The target is a glyoxalase-like domain-containing protein: MKSMTLNIQVVVDCKKPHELADWWAETLEWNVEPQDEGFIRSMIEQGYATEDQTITHNGKLVWAEGCAIVPAEDTDPNTGRRILFQTDPNPKSVKNRVHWDVRLEGRDKDDVRKQLEARGAKHLWTANQGPHEWHTMADPEGNEFCIS

The starting design was a 94-residue minibinder: SSIIRETDEKYPGLTSSELDDVLSELADEAVEEVAEERGMEVTQVKAREYQFIKGRQVVQLTVVLENDGETVTVNVFVLQNDDNRMVIFIFIRN

Predicted structure:
């Protein structure tokens, strides 16, 4: 049966979408949606695309425009979670007004913070609401997010 | 292996929603043809994605076919060309 509710997809405009997608996929333990080199080459051969619309990322031909990540477990493909990373040449200059909270599911937030810092994230501040404490972080492109 | 097919039929004047429906239906038909030709059955639909690639609506359908422990993955893309025909790209991996 079809859901009675609407769905959303998160889109992140970023400078290096394939690199940021890899970073978040590793962070969330999600998968990068594969892009098919054969299809990309076929579109170019058939004249539907051009080579300058592609780049090489980790030795593979991919669309320059970007890619998406999805949870590692297979969920409802029509209402499943998906984050699309797409190219935007304009650098971030102000704090985002939207961010997401990464729920650590029992992992130690201080250990996770250090691991993320080692991978290019920055710790911005720590706050609490009663006994609930969280770290606000910036990803490698400066997008704010929280861990707790 | 890879196969590219083009329909004889033209589909002029489709709305965006109608186009996605036709592309998705043709992707299903392509998978069923591959399954029948190989004597295999679809055991998993890994993904059905409605995409916008290089100014064109594209439907991508990824399935797993199986027969007696042998598996292949079929990845189908369908789009409409400038002559209003549908172009079906089929990629099969062992």
């Amino acid at each position: 049966m079809k859901s009675m509710t609407l769905n959303i997809q998160v889109v992140v405009d970023c400078k290096k979408p394939h690199e940021l997608a890899d970073w978040w996929a590793e962070t969330l333990e999600w998968n990068v949606e594969p892009q098919d080199e054969g299809f990309i080459r076929s579109m170019i051969e058939q004249g539907y695309a051009t080579e300058d619309q592609t780049i090489t990322h980790n030795g593979k031909l991919v669309w320059a425009e970007g890619c998406a990540i999805v949870p590692a477990e297979d969920t409802d493909p029509n209402t499943g979670r998906r984050i699309l990373f797409q190219t935007d040449p304009n650098p971030k200059s102000v704090k985002n007004r939207v961010h997401w909270d990464v729920r650590l599911e029992g992992r130690d937030k201080d250990d996770v913070r250090k691991q993320l810092e080692a991978r290019g994230a920055k710790h911005l501040w720590t706050a609490n609401q009663g006994p609930h404490e969280w770290h606000t972080m910036a990803d490698p492109e400066g997008n704010e997010f929280c861990i707790s | 292996s890879s196969i590219i097919r083009e329909t004889d039929e033209k589909y002029p004047g489709l709305t965006s929603s109608e186009l996605d429906d036709v592309l998705s239906e043709l992707a299903d038909e392509a998978v069923e043809e591959v399954a029948e030709e190989r004597g295999m059955e679809v055991t998993q639909v890994k993904a059905r994605e409605y995409q916008f690639i290089k100014g064109r609506q594209v439907v991508q359908l990824t399935v797993v076919l199986e027969n007696d422990g042998e598996t292949v993955t079929v990845n189908v893309f369908v789009l409409q060309n400038d002559d209003n025909r549908m172009v079906i790209f089929i990629f099969i991996r062992n």

The site centred on a helical part of the target carrying Gly38, Phe39, Ser42, Met43 and Gln46. Nearby Tyr48 and Trp63 added aromatic surface, while Glu33, Asp36 and Glu65 presented negative charges from loops. The binder faced this site with several β-strands and a loop. Every structure and binding effect described here was predicted by computation, and none was measured.

The first mutant, E41S+E49Y, was predicted to weaken binding greatly. Both positions lay on the binder's second strand, where Glu41 had no steady contact with the target and Glu49 sat near the like-charged target Glu33. The mutant could not be placed reliably, so its contacts offered no explanation, and neither substitution could be blamed alone.

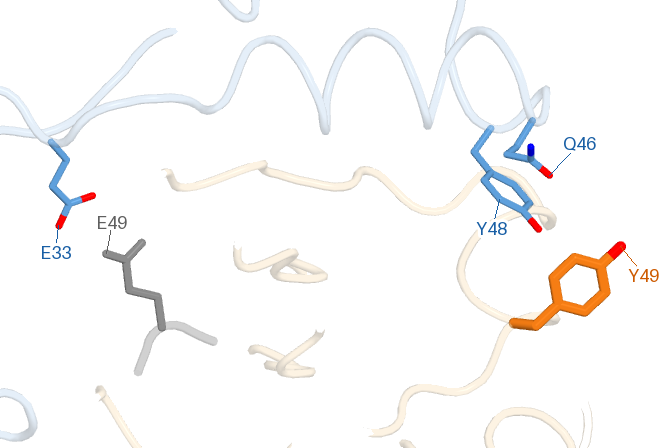
E49Y, overlaid on the earlier design's pose, with the old side chain in gray, the new one in orange and target Glu33, Gln46 and Tyr48 in blue. Throughout, dashed lines are the polar contacts of just the one model drawn; some don't hold up in repeat predictions, and the text doesn't count them.

V87L came out behind the starting design in the prediction. Val87, on the binder's fifth strand, had only grazed target Tyr48. Leucine is larger and less inclined to form strands, either of which might have mattered, but its position against the target was uncertain.

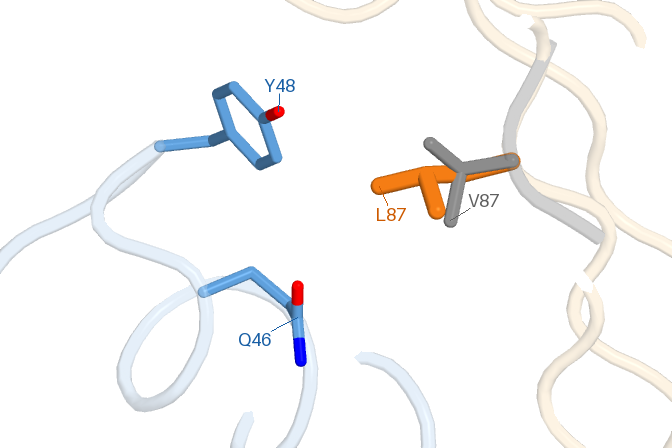
V87L with target Gln46 and Tyr48.

I53M+V87I left predicted binding about the same. On the binder's second strand, Ile53 had rested against target Met43 and Trp63, whereas methionine reached Phe39. Binder Ile87 still only brushed target Tyr48, and binder Leu79 picked up target Met43. This looked like an even exchange of hydrophobic contacts, and it was not kept.

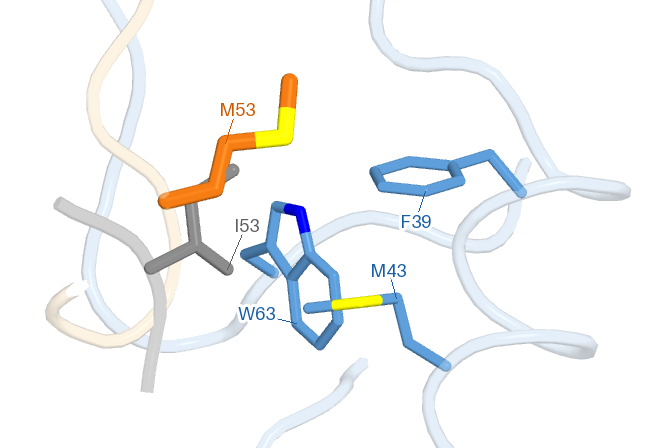
I53M with target Phe39, Met43 and Trp63.

L79G brought a large predicted loss. Leu79, on the binder's fourth strand, had leaned on target Tyr48, and without it no dependable binding arrangement emerged. Glycine removes the side chain and loosens the backbone, so both packing and strand stability may have suffered.

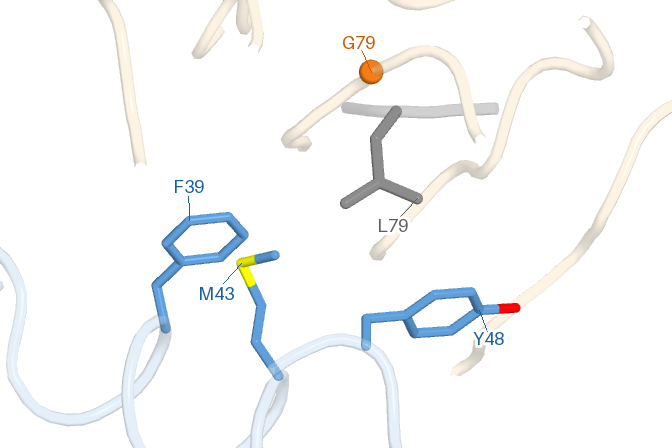
L79G with target Phe39, Met43 and Tyr48.

With F77V, the modelled interface deteriorated sharply. The binder's Phe77, also on the fourth strand, had lain against target Asp36 and Phe39. Valine suits a strand but was probably too short to cover the same surface, although the mutant's placement was too uncertain to confirm this.

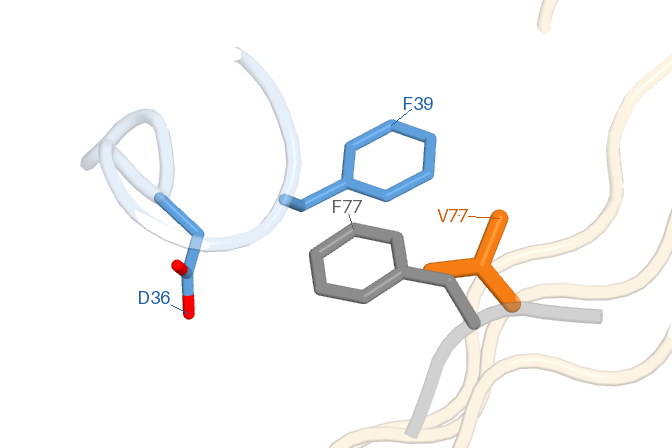
F77V with target Asp36 and Phe39.

F89Y was predicted to weaken binding. Phe89, on the binder's fifth strand, had nestled among target Phe39, Ser42, Gln46 and Tyr48. Tyrosine adds only a hydroxyl, which can be costly to bury, but there was no trustworthy model of this complex to check that against.

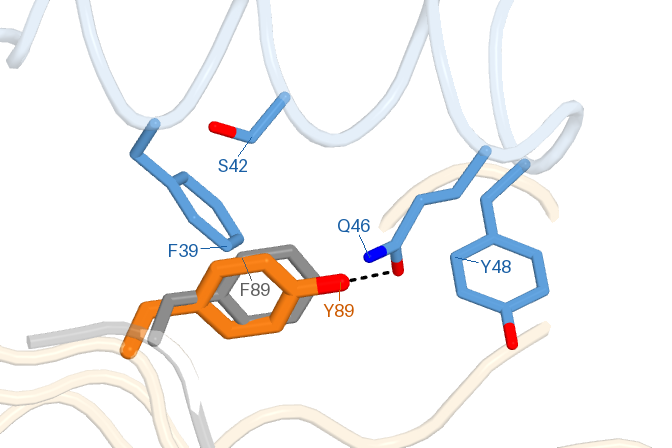
F89Y with target Phe39, Ser42, Gln46 and Tyr48.

E49D+F89Y also gave a predicted loss against the starting design. Binder Asp49 touched target Glu33, keeping two negative charges together. Binder Tyr89 hydrogen-bonded to target Gln46 but lost the contact with Tyr48. Elsewhere, the binder's Ile4, Asn75 and Leu79 let go of target Gln46, Asp36 and Tyr48, respectively. The new hydrogen bond apparently did not repay that disruption.

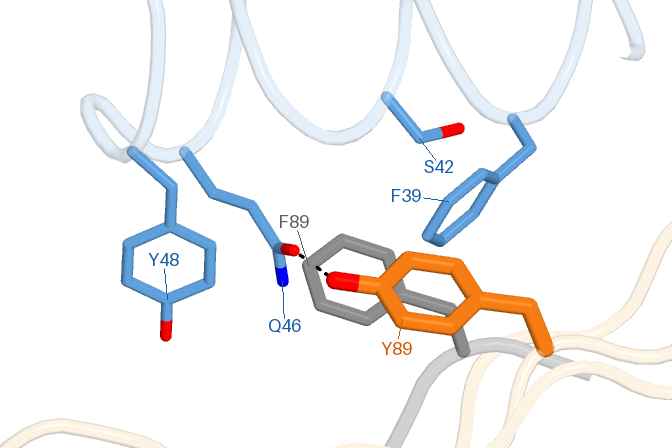
F89Y in the double mutant, with target Phe39, Ser42, Gln46 and Tyr48.

R56P+N75D came out roughly level in the prediction. On the binder's third strand, Arg56 had lain against target Tyr48, while proline only skimmed Met43. On the fourth, Asn75's hydrogen bond to target Asp36 gave way to a pair of like charges. The binder also shifted: its Ile53 left target Met43 and Trp63 for Glu65, and its Leu79 and Val87 settled against target Met43 and Tyr48, respectively. The new packing may have offset the losses. The starting design remained the best design so far.

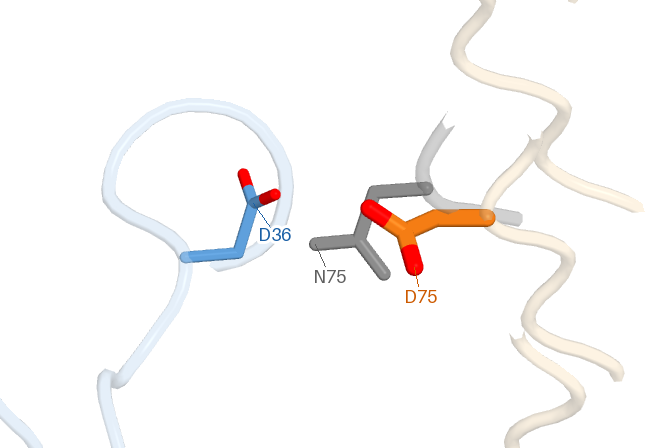
N75D with target Asp36.

E49R+R93K was predicted to strengthen binding and became the best design so far. Binder Arg49 formed a salt bridge with target Glu33, turning a repulsion into an attraction, though it also came near target Arg82. On the binder's fifth strand, Arg93 had formed a salt bridge with target Asp36, while lysine found no lasting partner. The charge reversal was thus the likelier source of the gain, but it was not tested alone.

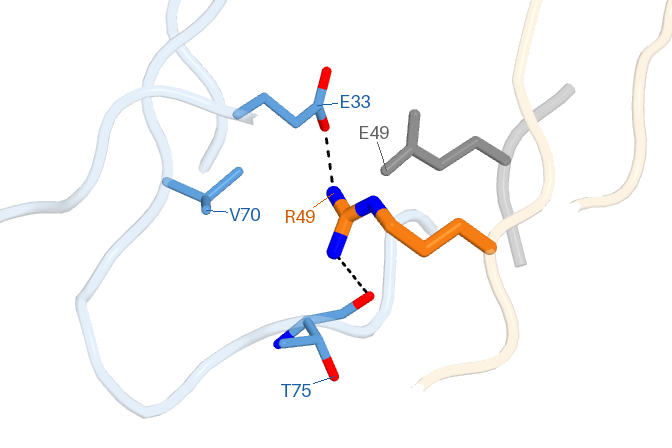
E49R with target Glu33, Val70 and Thr75.

Adding R56Y to that design improved the modelled interface, and it too was carried forward. Binder Tyr56 kept arginine's contact with target Tyr48 and also reached Met43. A broad aromatic ring plausibly suited these largely nonpolar neighbours better than a flexible, charged chain did. As a single substitution, it could take the credit.

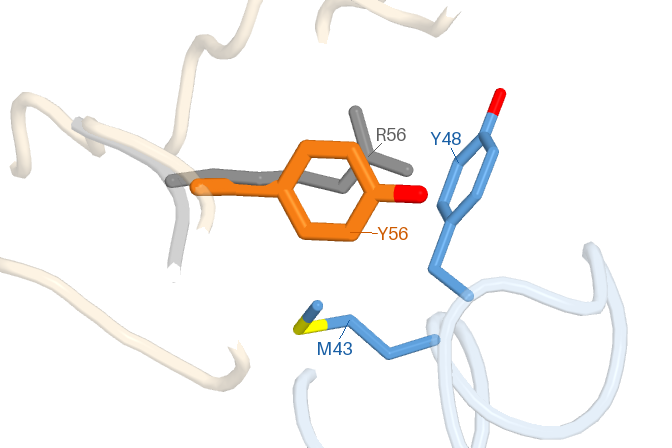
R56Y with target Met43 and Tyr48.

K54R made no appreciable difference to predicted binding and was not retained. In the best design so far, the binder's loop residue Lys54 touched target Met43, Ala49, Gln53 and Trp63 and formed a salt bridge with Glu65. Arginine preserved the bridge and added a hydrogen bond to Gln53, but lost Ala49. Binder Leu79 and Phe89 also parted from target Tyr48 and Gln46, respectively, perhaps cancelling any benefit.

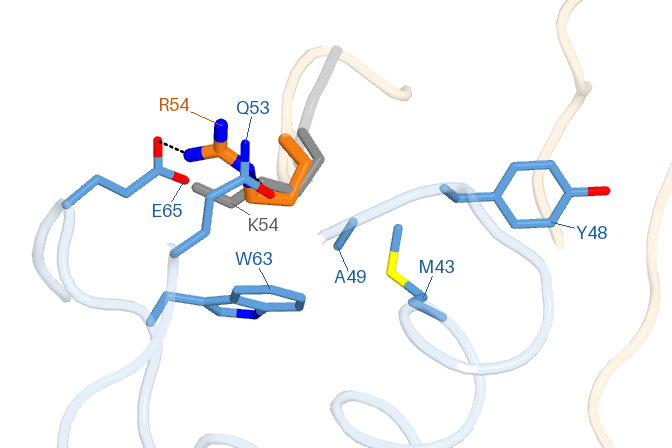
K54R with target Met43, Tyr48, Ala49, Gln53, Trp63 and Glu65.

R49K+K54M came out ahead in the prediction, and both substitutions were kept. Each gave up a salt bridge: binder Lys49 scarcely reached target Glu33, and the uncharged binder Met54 simply lay against target Met43, Gln53, Trp63 and Glu65. Meanwhile, target Met43 exchanged its contact with binder Ile53 for one with Leu79. Methionine may have fitted this partly hydrophobic spot without the cost of stripping water from a charge, though the two substitutions' effects could not be separated.

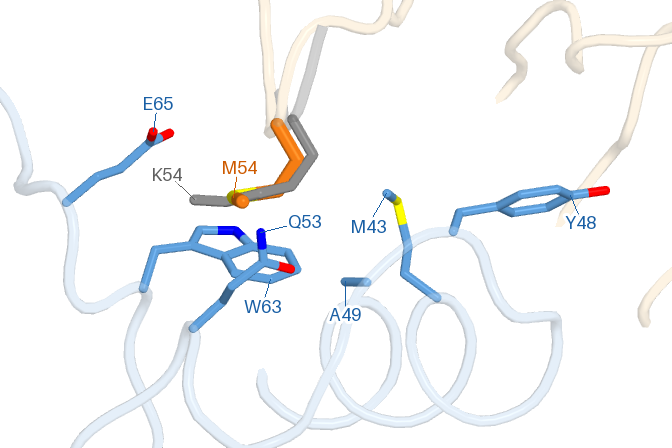
K54M with target Met43, Tyr48, Ala49, Gln53, Trp63 and Glu65.

F77R+F89H produced a large predicted loss against this new best. Both of the binder's phenylalanines had touched target Phe39, and the mutant had no convincing placement. A charged arginine and a smaller, polar histidine were probably poor replacements for those hydrophobic rings.

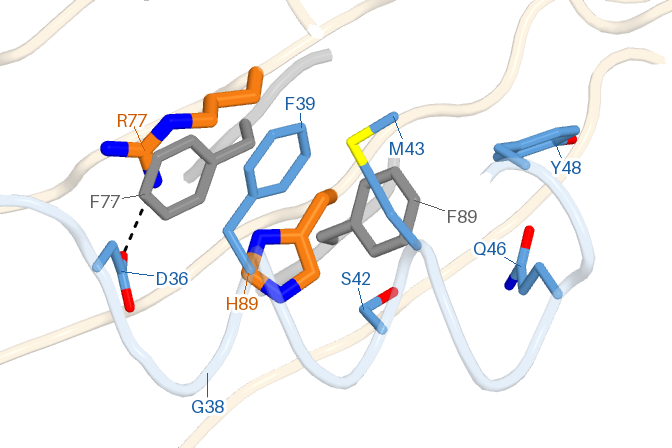
F77R and F89H with target Asp36, Gly38, Phe39, Ser42, Met43, Gln46 and Tyr48.

With K49Y+F89M, the modelled interface deteriorated. Binder Tyr49 lay against target Glu33 and Pro34, and its neighbours Tyr50 and Gln51 gained contacts with target Pro77 and Glu33. Binder Met89, however, did not reach target Gln46, which also lost binder Ile4. Binder Met54 left target Met43, and the hydrogen bond from binder Asn81 to target Tyr48 disappeared. The losses around the helical patch seemed to outweigh the additions.

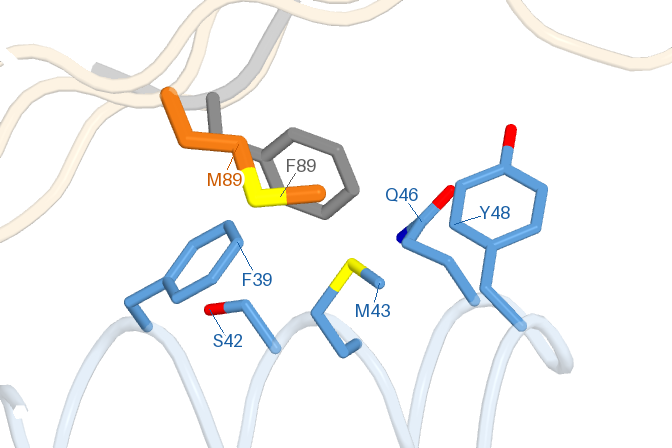
F89M with target Phe39, Ser42, Met43, Gln46 and Tyr48.

Y56V+F89L fell far behind in the prediction. Binder Val56 still touched target Met43 and Tyr48, but binder Leu89 held only target Phe39 and Ser42, giving up Gln46 and Tyr48. The binder also lost Ile4's contact with target Gln46, Leu79's with Met43 and Asn81's hydrogen bond to Tyr48. Shrinking two aromatic side chains at once probably left the site poorly covered.

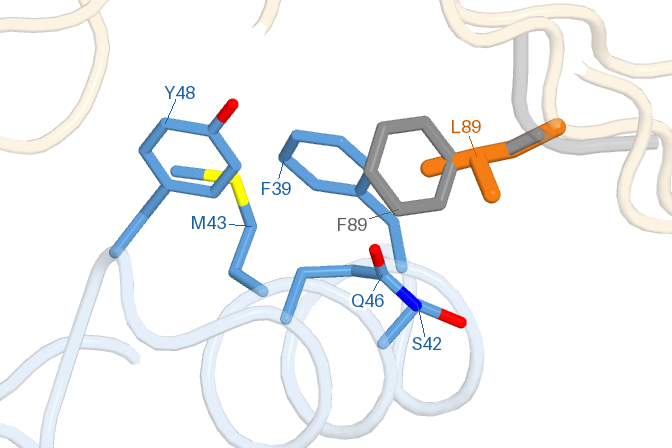
F89L with target Phe39, Ser42, Met43, Gln46 and Tyr48.

The best design overall was the one reached with R49K+K54M, which differed from the start by E49K+K54M+R56Y+R93K. Its interface was modelled with confidence, and it came out far ahead of the start in the prediction.

Its sequence was: SSIIRETDEKYPGLTSSELDDVLSELADEAVEEVAEERGMEVTQVKARKYQFIMGYQVVQLTVVLENDGETVTVNVFVLQNDDNRMVIFIFIKN

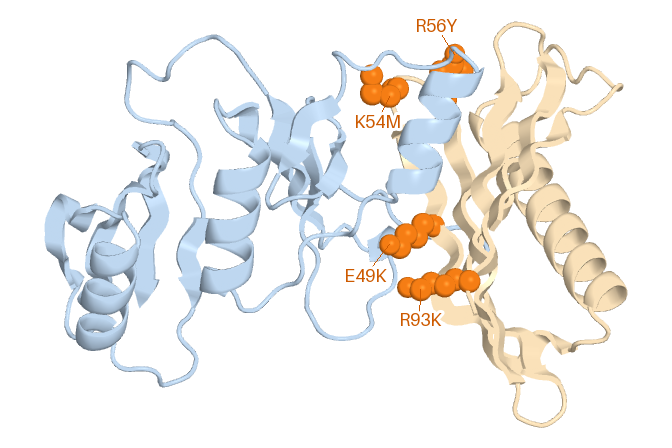
The final complex, with the target in pale blue, the binder in pale orange and the side chains that differ from the start as orange spheres.

For this target, the predictions favor broad hydrophobic coverage of Phe39, Met43, Tyr48 and Trp63. On the binder, that means keeping Phe77, Leu79 and Phe89, with tyrosine at 56 spanning target Met43 and Tyr48. Binder Ile53, Val58 and Phe91 add packing around target Phe39, while Asn75 and Asn81 supply hydrogen bonds to target Asp36 and Tyr48. On the less direct evidence of paired substitutions, the predictions also favor methionine at binder position 54, and lysine or arginine over an acid at 49, beside target Glu33.

They disfavor shrinking binder residues 77 or 79, placing leucine at 87, or replacing Phe89, since every mutant that altered it fell behind. An extra hydrogen bond or salt bridge was no guarantee of a predicted gain, so polar contacts are best added where they leave the hydrophobic packing intact.